# Fitting a minibinder to the strand edge of a Bacteroidota integrase

An exposed strand edge asks a binder to do several things at once: pair with a polar backbone, cover the greasy side chains beside it and accommodate the charges around them. On this target, a site-specific integrase from Bacteroidota (possibly one domain of it), the strand is flanked by a helix and by a loop rich in lysine and arginine. Every structure and binding verdict here comes from computation, not from experiment.

Target sequence: MARSRKKFDYGEGKYYFTIKSIPNNITMHRDTKEAAQEAYRKYKAIGKTVEWQGRWGGKKFAETTAPSMSK

Starting minibinder, 89 residues: SPPLNLKIHLDLPDKPGKKVKIHVFIDDGKGVQEIDIVAKSAAEAARKHRREMRKVAKSLSKSQRRTLAASTRNILDLLAEFVKIEGPQ

Structure prediction before any mutation:
């Protein structure tokens, strides 16, 4: 019997970023842009390689410019 | 044996009352397993994730188990870092 599986569904309007690591990347999100930018900066500040993905609009990401690290 | 392919999403709380969620896709070359973990805290999520990964490891080759262990360490480290830099939410 083939196993049914659910794809990762991005939440519309949520802001995503990905911690790049080996053997796999780890994707995270926040409900607001401000919270996502703050988290992105914190993980980068402790030395993680972080890719900003942006806000999920339902079909593609928008607001894809990575946050500035300066205040 | 084929490489172990993993996809991981972490939903970490940024508001009171939100739970910690870990979504894991594991493709071991024979099929795909999907594991959803929901917990009240980062510590509980870490314990559940470790437990679930031990179950998955039973069906894996030695090479695949090394990959799964590395992935597990990365997730547990991120959960600890979340607590440290953002605090329990």
């Amino acid at each position: 019997m083939a196993r049914s599986r659910k794809k990762f569904d991005y939440g519309e309007g949520k802001y995503y970023f990905t911690i790049k690591s080996i053997p796999n990347n780890i994707t995270m999100h926040r409900d607001t842009k401000e919270a996502a930018q703050e988290a992105y900066r914190k993980y980068k500040a402790i030395g993680k390689t972080v890719e900003w993905q942006g806000r999920w609009g339902g079909k593609k990401f928008a607001e894809t410019t990575a946050p500035s690290m300066s205040k | 044996s084929p490489p172990l392919n993993l996809k991981i999403h972490l939903d970490l709380p940024d508001k009171p009352g939100k739970k910690v969620k870990i979504h894991v896709f594991i493709d071991d070359g024979k099929g795909v397993q999907e594991i959803d973990i929901v917990a009240k805290s980062a510590a509980e999520a870490a314990r559940k994730h470790r437990r679930e990964m031990r179950k998955v490891a039973k069906s894996l080759s030695k090479s695949q188990r090394r990959t799964l262990a590395a992935s597990t360490r990365n997730i547990l480290d991120l959960l600890a870092e979340f607590v440290k830099i953002e605090g329990p939410q």

Each design is made from the running best and compared with it, beginning with this starting sequence.

## The binder's sheet and the adjoining loop

Is the binder with p.Phe25Glu and p.Glu34Val expected to hold the target more tightly than the starting design?

Prediction: Yes, it binds more tightly, and both replacements are carried forward. On the binder's second strand, Phe25 lies against target Lys6, Lys7 and Phe8; Glu25 keeps the Lys7 contact and hydrogen-bonds to the Phe8 backbone. On the third strand, Val34 rests on target Lys6, which Glu34 only grazes. An acid at 25 plausibly suits this basic loop, but either replacement could supply the gain.

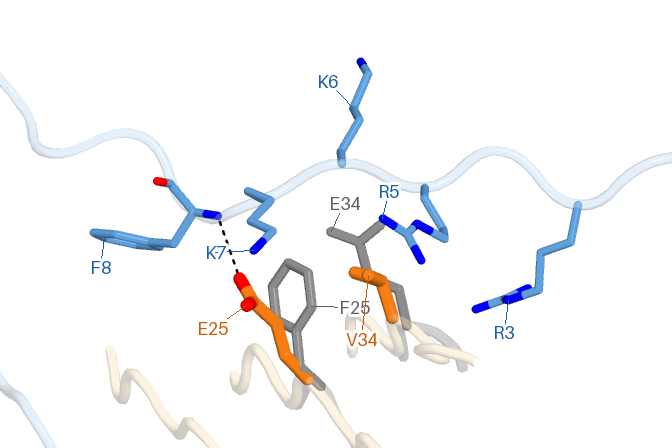
Replacements p.Phe25Glu and p.Glu34Val, with old side chains in gray, new ones in orange and target residues, including Lys6, Lys7 and Phe8, in blue. Each close-up shows one of several predicted models, with close polar atoms joined by dashes; the text goes by what most predictions agree on, which may be fewer bonds.

Are p.His23Gln and p.Phe82Tyr together predicted to improve, impair or maintain binding?

Prediction: They likely maintain it, and neither is kept. On the binder's second strand, Gln23 retains histidine's contact with target Phe8 but loses target Lys7. On its second helix, either ring at 82 only brushes target Tyr43.

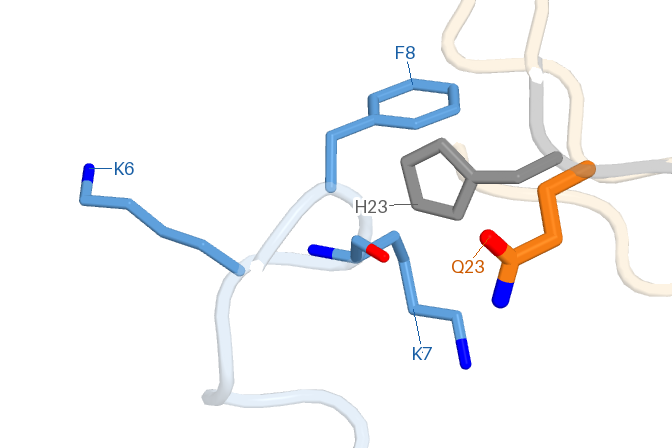
Binder p.His23Gln beside target Lys6, Lys7 and Phe8.

Is p.Leu12Ile a predicted upgrade over the running best?

Prediction: No, it is a downgrade, so Leu12 stays. In the loop after the binder's first strand, both isomers touch target Met28, and Ile12 adds a backbone hydrogen bond to target Arg30. Elsewhere, binder Glu25 loses target Lys7, and binder Glu81 loses its salt bridge to target Lys48. Branching next to the backbone may shift how the binder sits.

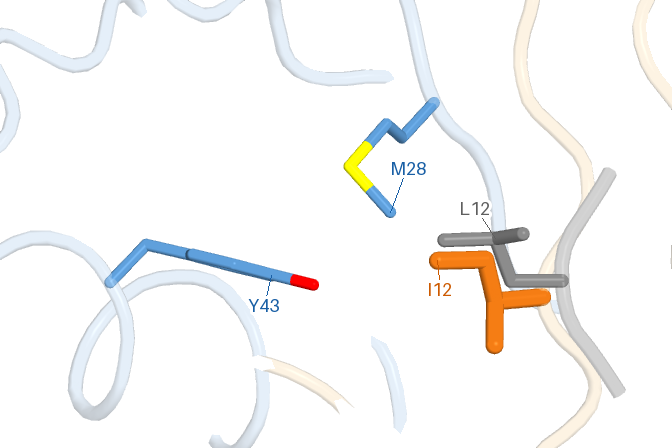
Binder p.Leu12Ile with target Met28 and Tyr43.

## The binder's second helix

Is the p.Ile85Trp design expected to bind more tightly than the running best?

Prediction: No, binding is essentially unchanged, and Ile85 stays. Binder Ile85 nestles against Lys42, Tyr43 and Ile46 of the target's helix, whereas tryptophan meets only Lys42. The broad ring may compensate for the lost contacts, but its extra bulk brings no advantage.

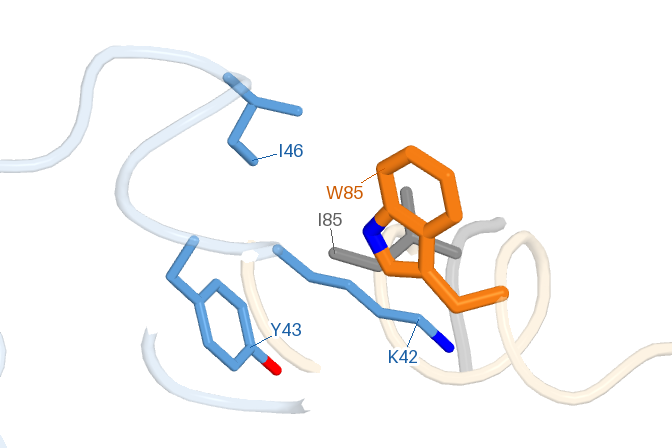
Binder p.Ile85Trp facing target Lys42, Tyr43 and Ile46.

Does p.Ser71Val improve, impair or maintain modelled binding?

Prediction: It likely maintains it, so serine remains. Binder Ser71 hydrogen-bonds to target Asn24. Valine has no hydroxyl and leans on target Pro23 instead, apparently an even trade of polar for nonpolar contact.

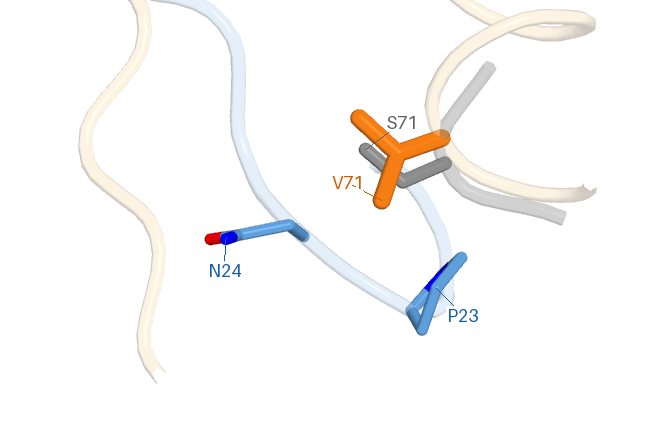
Binder p.Ser71Val near target Pro23 and Asn24.

## Around the first and second strands

Is p.His9Phe an upgrade for computed binding?

Prediction: Yes, it is an upgrade and becomes the running best. From the binder's first strand, both rings contact target Phe8, Tyr10 and Thr27. Since the partners are the same, the gain probably reflects chemistry: phenylalanine suits aromatic neighbours and has no polar nitrogens to pull away from water.

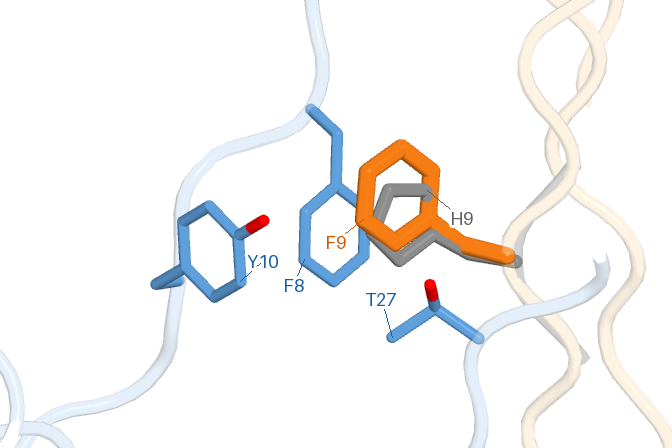
Binder p.His9Phe among target Phe8, Tyr10 and Thr27.

With p.His23Gln and p.Glu25Gln, is the binder predicted to hold on more tightly?

Prediction: No, binding is weaker, and the pair is dropped. In the running best, binder His23 and Glu25 each touch target Lys7 and hydrogen-bond to the backbone of target Phe8. The glutamines merely skim this loop. Losing those bonds and a negative charge may explain the decline, though each replacement's share is unknown.

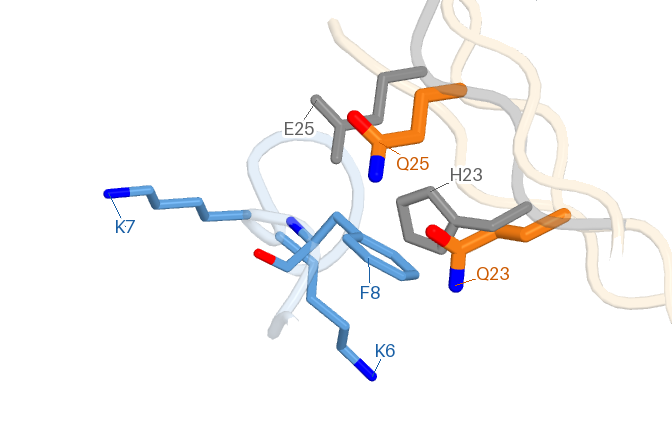
Binder p.His23Gln and p.Glu25Gln beside target Lys6, Lys7 and Phe8.

Is p.Leu12Asp expected to improve, impair or maintain binding?

Prediction: It likely maintains it, and leucine stays. Like leucine, binder Asp12 touches target Met28, and it adds a salt bridge to target Arg30. The bridge from binder Glu81 to target Lys48 disappears amid other shifts, so gains and losses may cancel.

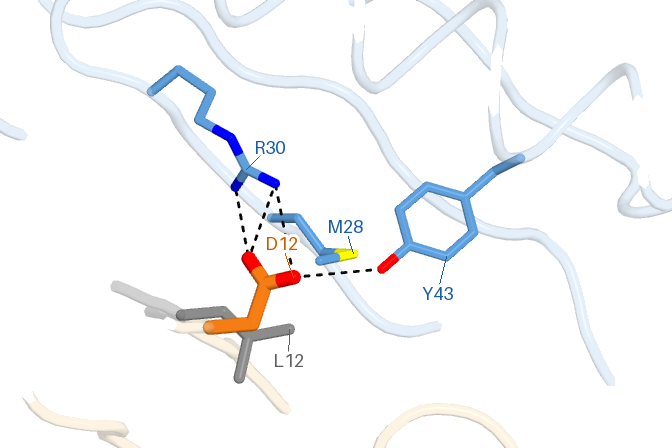
Binder p.Leu12Asp with target Met28, Arg30 and Tyr43.

## The target's helix and the binder's second strand

Do p.His23Val and p.Ile85Met make a predicted upgrade?

Prediction: No, they are a downgrade and are set aside. Binder Val23 still touches target Phe8, but loses histidine's hydrogen bond to it and the contact with target Lys7. Binder Met85 keeps target Lys42 and Tyr43 but lets go of Ile46. Either site could account for the decline.

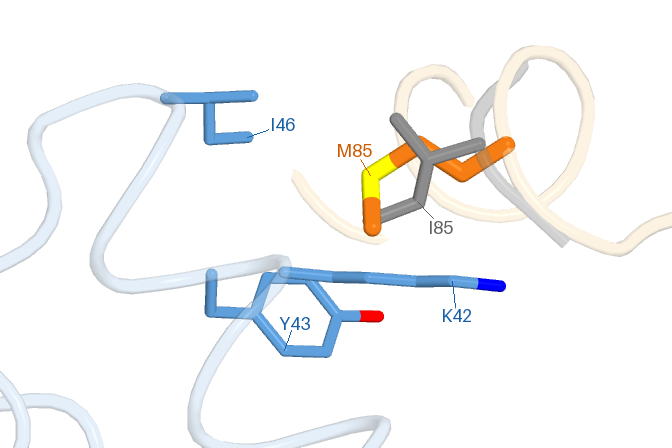
Binder p.Ile85Met facing target Lys42, Tyr43 and Ile46.

Does p.Glu81Ile give tighter modelled binding than the running best?

Prediction: No, binding is essentially unchanged, so glutamate remains. On the binder's second helix, Glu81 touches target Ile46 and pairs with target Lys48. Isoleucine gives up that salt bridge while covering target Tyr43 as well as Ile46, which seems to repay the loss.

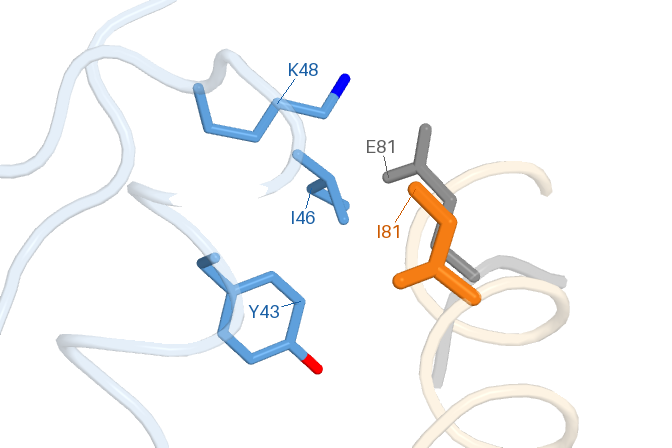
Binder p.Glu81Ile near target Tyr43, Ile46 and Lys48.

Do p.Asp27Phe and p.Ile85Leu improve, impair or maintain computed binding?

Prediction: They likely maintain it, and neither is adopted. Binder position 27, on the second strand, has no lasting target contact with either side chain. Binder Leu85 preserves isoleucine's contacts with target Lys42, Tyr43 and Ile46 and adds a backbone hydrogen bond to Lys42, consistent with a conservative exchange.

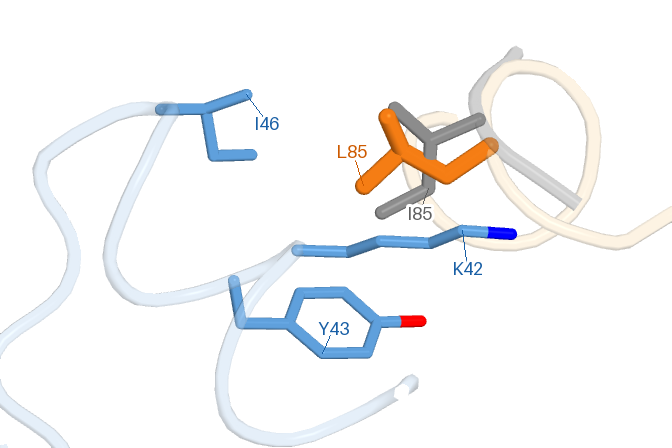
Binder p.Ile85Leu alongside target Lys42, Tyr43 and Ile46.

## The strand pairing and the target's basic loop

Is p.Phe9Pro an expected upgrade over the running best?

Prediction: No, it is a downgrade, and Phe9 stays. Binder Pro9 reaches target Phe8 but abandons Tyr10 and Thr27, and neighbouring binder Ile8 loses its side-chain contact with target Ile26. Proline offers less surface and constrains the backbone, probably a poor combination within a pairing strand.

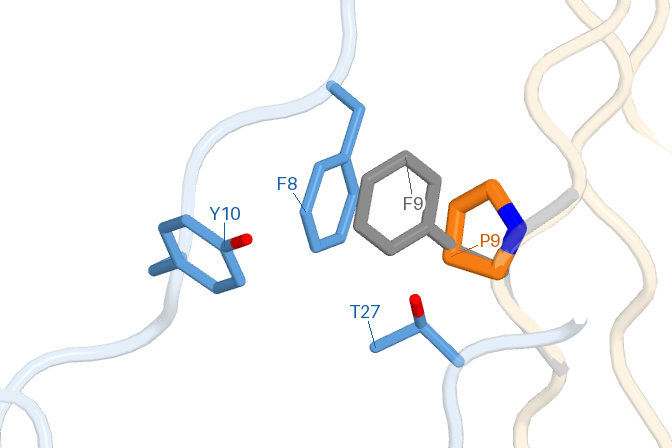
Binder p.Phe9Pro with target Phe8, Tyr10 and Thr27.

Is the p.Glu25Trp design predicted to bind more tightly?

Prediction: No, binding is weaker, so glutamate is retained. Binder Trp25 hydrogen-bonds to the backbone of target Lys6, but loses glutamate's contact with target Lys7 and its bond to the Phe8 backbone. This single replacement supports the inference that the basic loop prefers an acid here to a large ring.

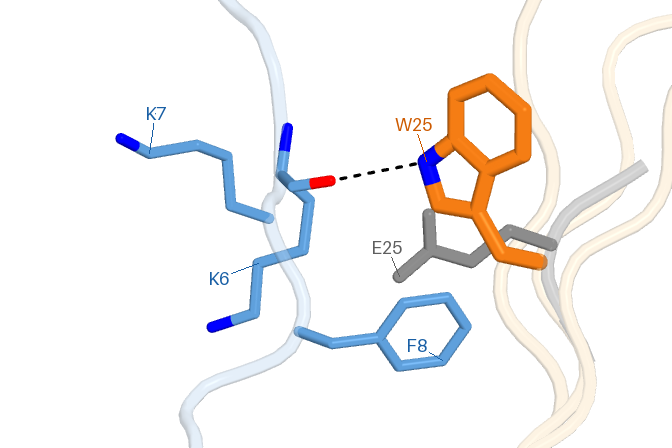
Binder p.Glu25Trp beside target Lys6, Lys7 and Phe8.

Does p.Leu10Tyr improve, impair or maintain modelled binding?

Prediction: It likely impairs it, by a large margin, and Leu10 stays. Binder Leu10 sits against target Ile26 and pairs backbone to backbone with target Thr27. Tyrosine keeps both and adds target Met28, while binder Glu86 loses its hydrogen bond to target Tyr43. These contacts do not explain so large a drop; perhaps the bulky, hydroxyl-bearing ring strains a space suited to leucine.

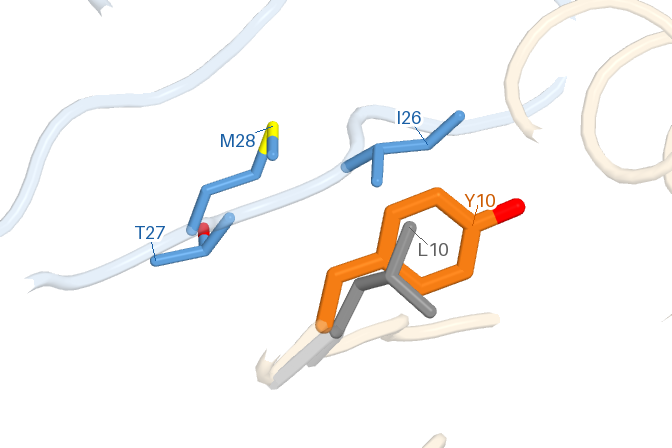
Binder p.Leu10Tyr along target Ile26, Thr27 and Met28.

Is p.Val34Leu an upgrade for predicted binding?

Prediction: No, it is a sideways move and is not kept. Binder Val34 touches target Ser4, Arg5 and Lys6 in the running best, while leucine meets only Lys6. The outer contacts with this loop appear to contribute little.

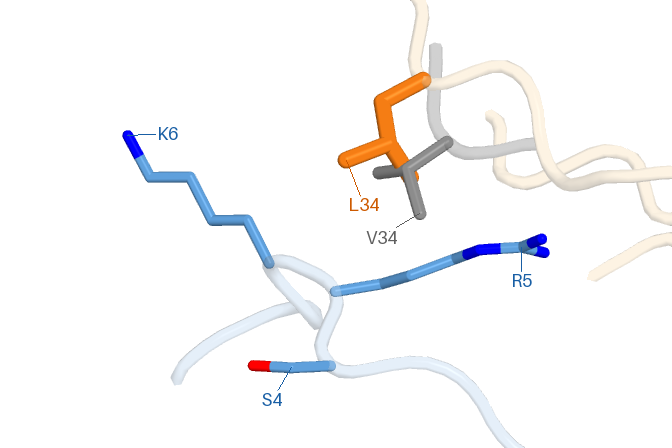
Binder p.Val34Leu near target Ser4, Arg5 and Lys6.

## The binder's helices, outer strands and tail

Is p.Arg51Met expected to tighten binding?

Prediction: No, binding is essentially unchanged, and arginine remains. Position 51 lies on the binder's first helix, where neither side chain steadily engages the target. That is presumably why removing the charge matters so little.

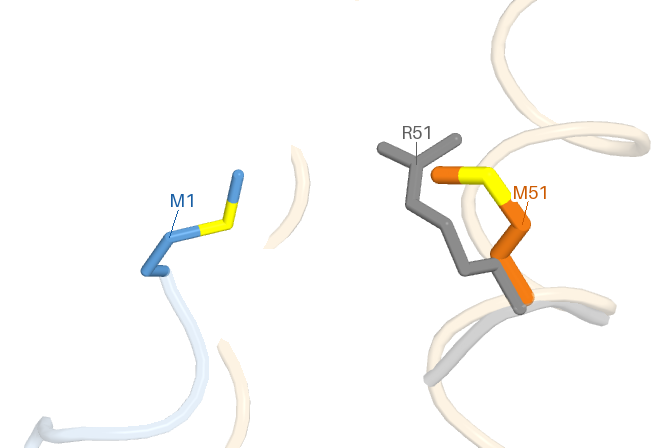
Binder p.Arg51Met shown with target Met1.

Are p.Ile8Val and p.Phe82Tyr predicted to improve, impair or maintain binding?

Prediction: They likely improve it, and both enter the running best. On the binder's first strand, Val8 keeps isoleucine's contact with target Ile26 and its backbone pairing with Thr27, but releases Asn24. Binder Tyr82, like phenylalanine, hardly reaches target Tyr43. Elsewhere, binder Leu12 gains a backbone hydrogen bond to target Arg30, and binder Ser71 meets target Pro23. The binder may settle differently, but neither replacement is tested alone.

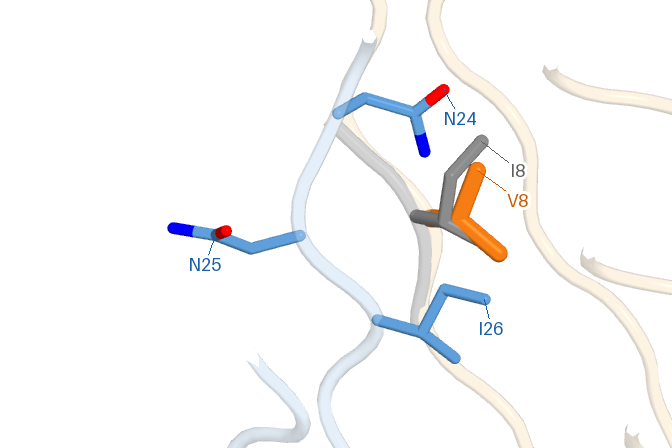
Binder p.Ile8Val beside target Asn24, Asn25 and Ile26.

Is p.Val34Ile a computed upgrade over the running best?

Prediction: No, it is a sideways move, so valine stays. Binder Val34 now touches only target Lys6. Isoleucine spreads along target Ser4 through Lys7 and forms a backbone hydrogen bond with Ser4. The loop may be too flexible here for added contact to pay.

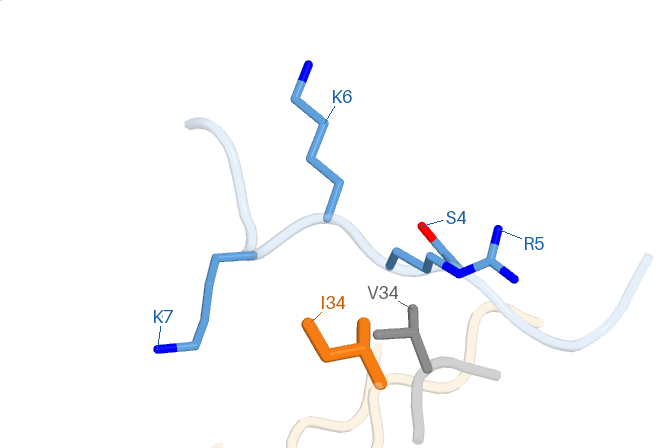
Binder p.Val34Ile along target Ser4, Arg5, Lys6 and Lys7.

With p.Lys7Asp and p.Glu86Phe, is the design expected to bind more tightly?

Prediction: No, binding is essentially unchanged, and neither is carried forward. Binder position 7, on the first strand, makes no stable target contact with either charge. In the binder's tail, Glu86 forms a salt bridge with target Arg30 and a hydrogen bond with Tyr43. Phenylalanine exchanges these for nonpolar contact with target Ala39, Lys42 and Tyr43, possibly of similar worth.

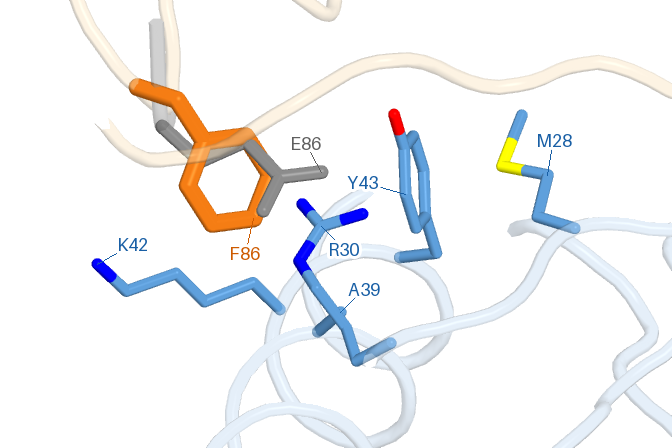
Binder p.Glu86Phe among target Arg30, Ala39, Lys42 and Tyr43.

## The whole interface

The best design overall carries p.Ile8Val, p.His9Phe, p.Phe25Glu, p.Glu34Val and p.Phe82Tyr. Its predicted binding is far better than that of the start, and its interface is modelled with confidence.

Final sequence: SPPLNLKVFLDLPDKPGKKVKIHVEIDDGKGVQVIDIVAKSAAEAARKHRREMRKVAKSLSKSQRRTLAASTRNILDLLAEYVKIEGPQ

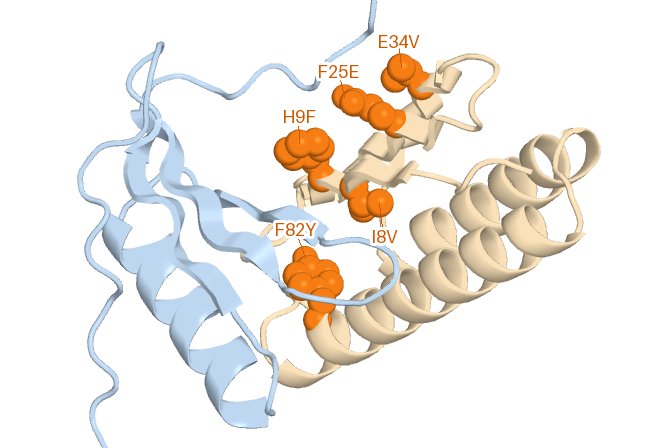
The final complex, with the target in pale blue, the binder in pale orange and side chains that differ from the start as orange spheres.

What does this target want from a binder?

The predictions favor a first strand that pairs with target Thr27 through binder positions 8 and 10, with modest aliphatic side chains covering target Ile26. Leucine suits 10, and valine at 8 does well in company with tyrosine at 82. Between them, phenylalanine at 9 suits target Phe8 and Tyr10. Facing the target's basic loop, the favored combination is binder His23 and Glu25, with valine, leucine or isoleucine at 34.

The binder's second helix covers target Tyr43 and Ile46 through Leu78, Glu81 and Ile85. It appears more forgiving: several hydrophobic side chains serve at 85, and nonpolar contact can stand in for polar contact at 71 or 81, though without gain.

The predictions argue most strongly against tyrosine at binder position 10, and also against proline at 9, isoleucine at 12 and tryptophan at 25. They likewise disfavor Gln23 combined with Gln25, and Val23 combined with Met85. Across this site, they favor side chains matched to the local shape and charge over those that simply touch more of the target.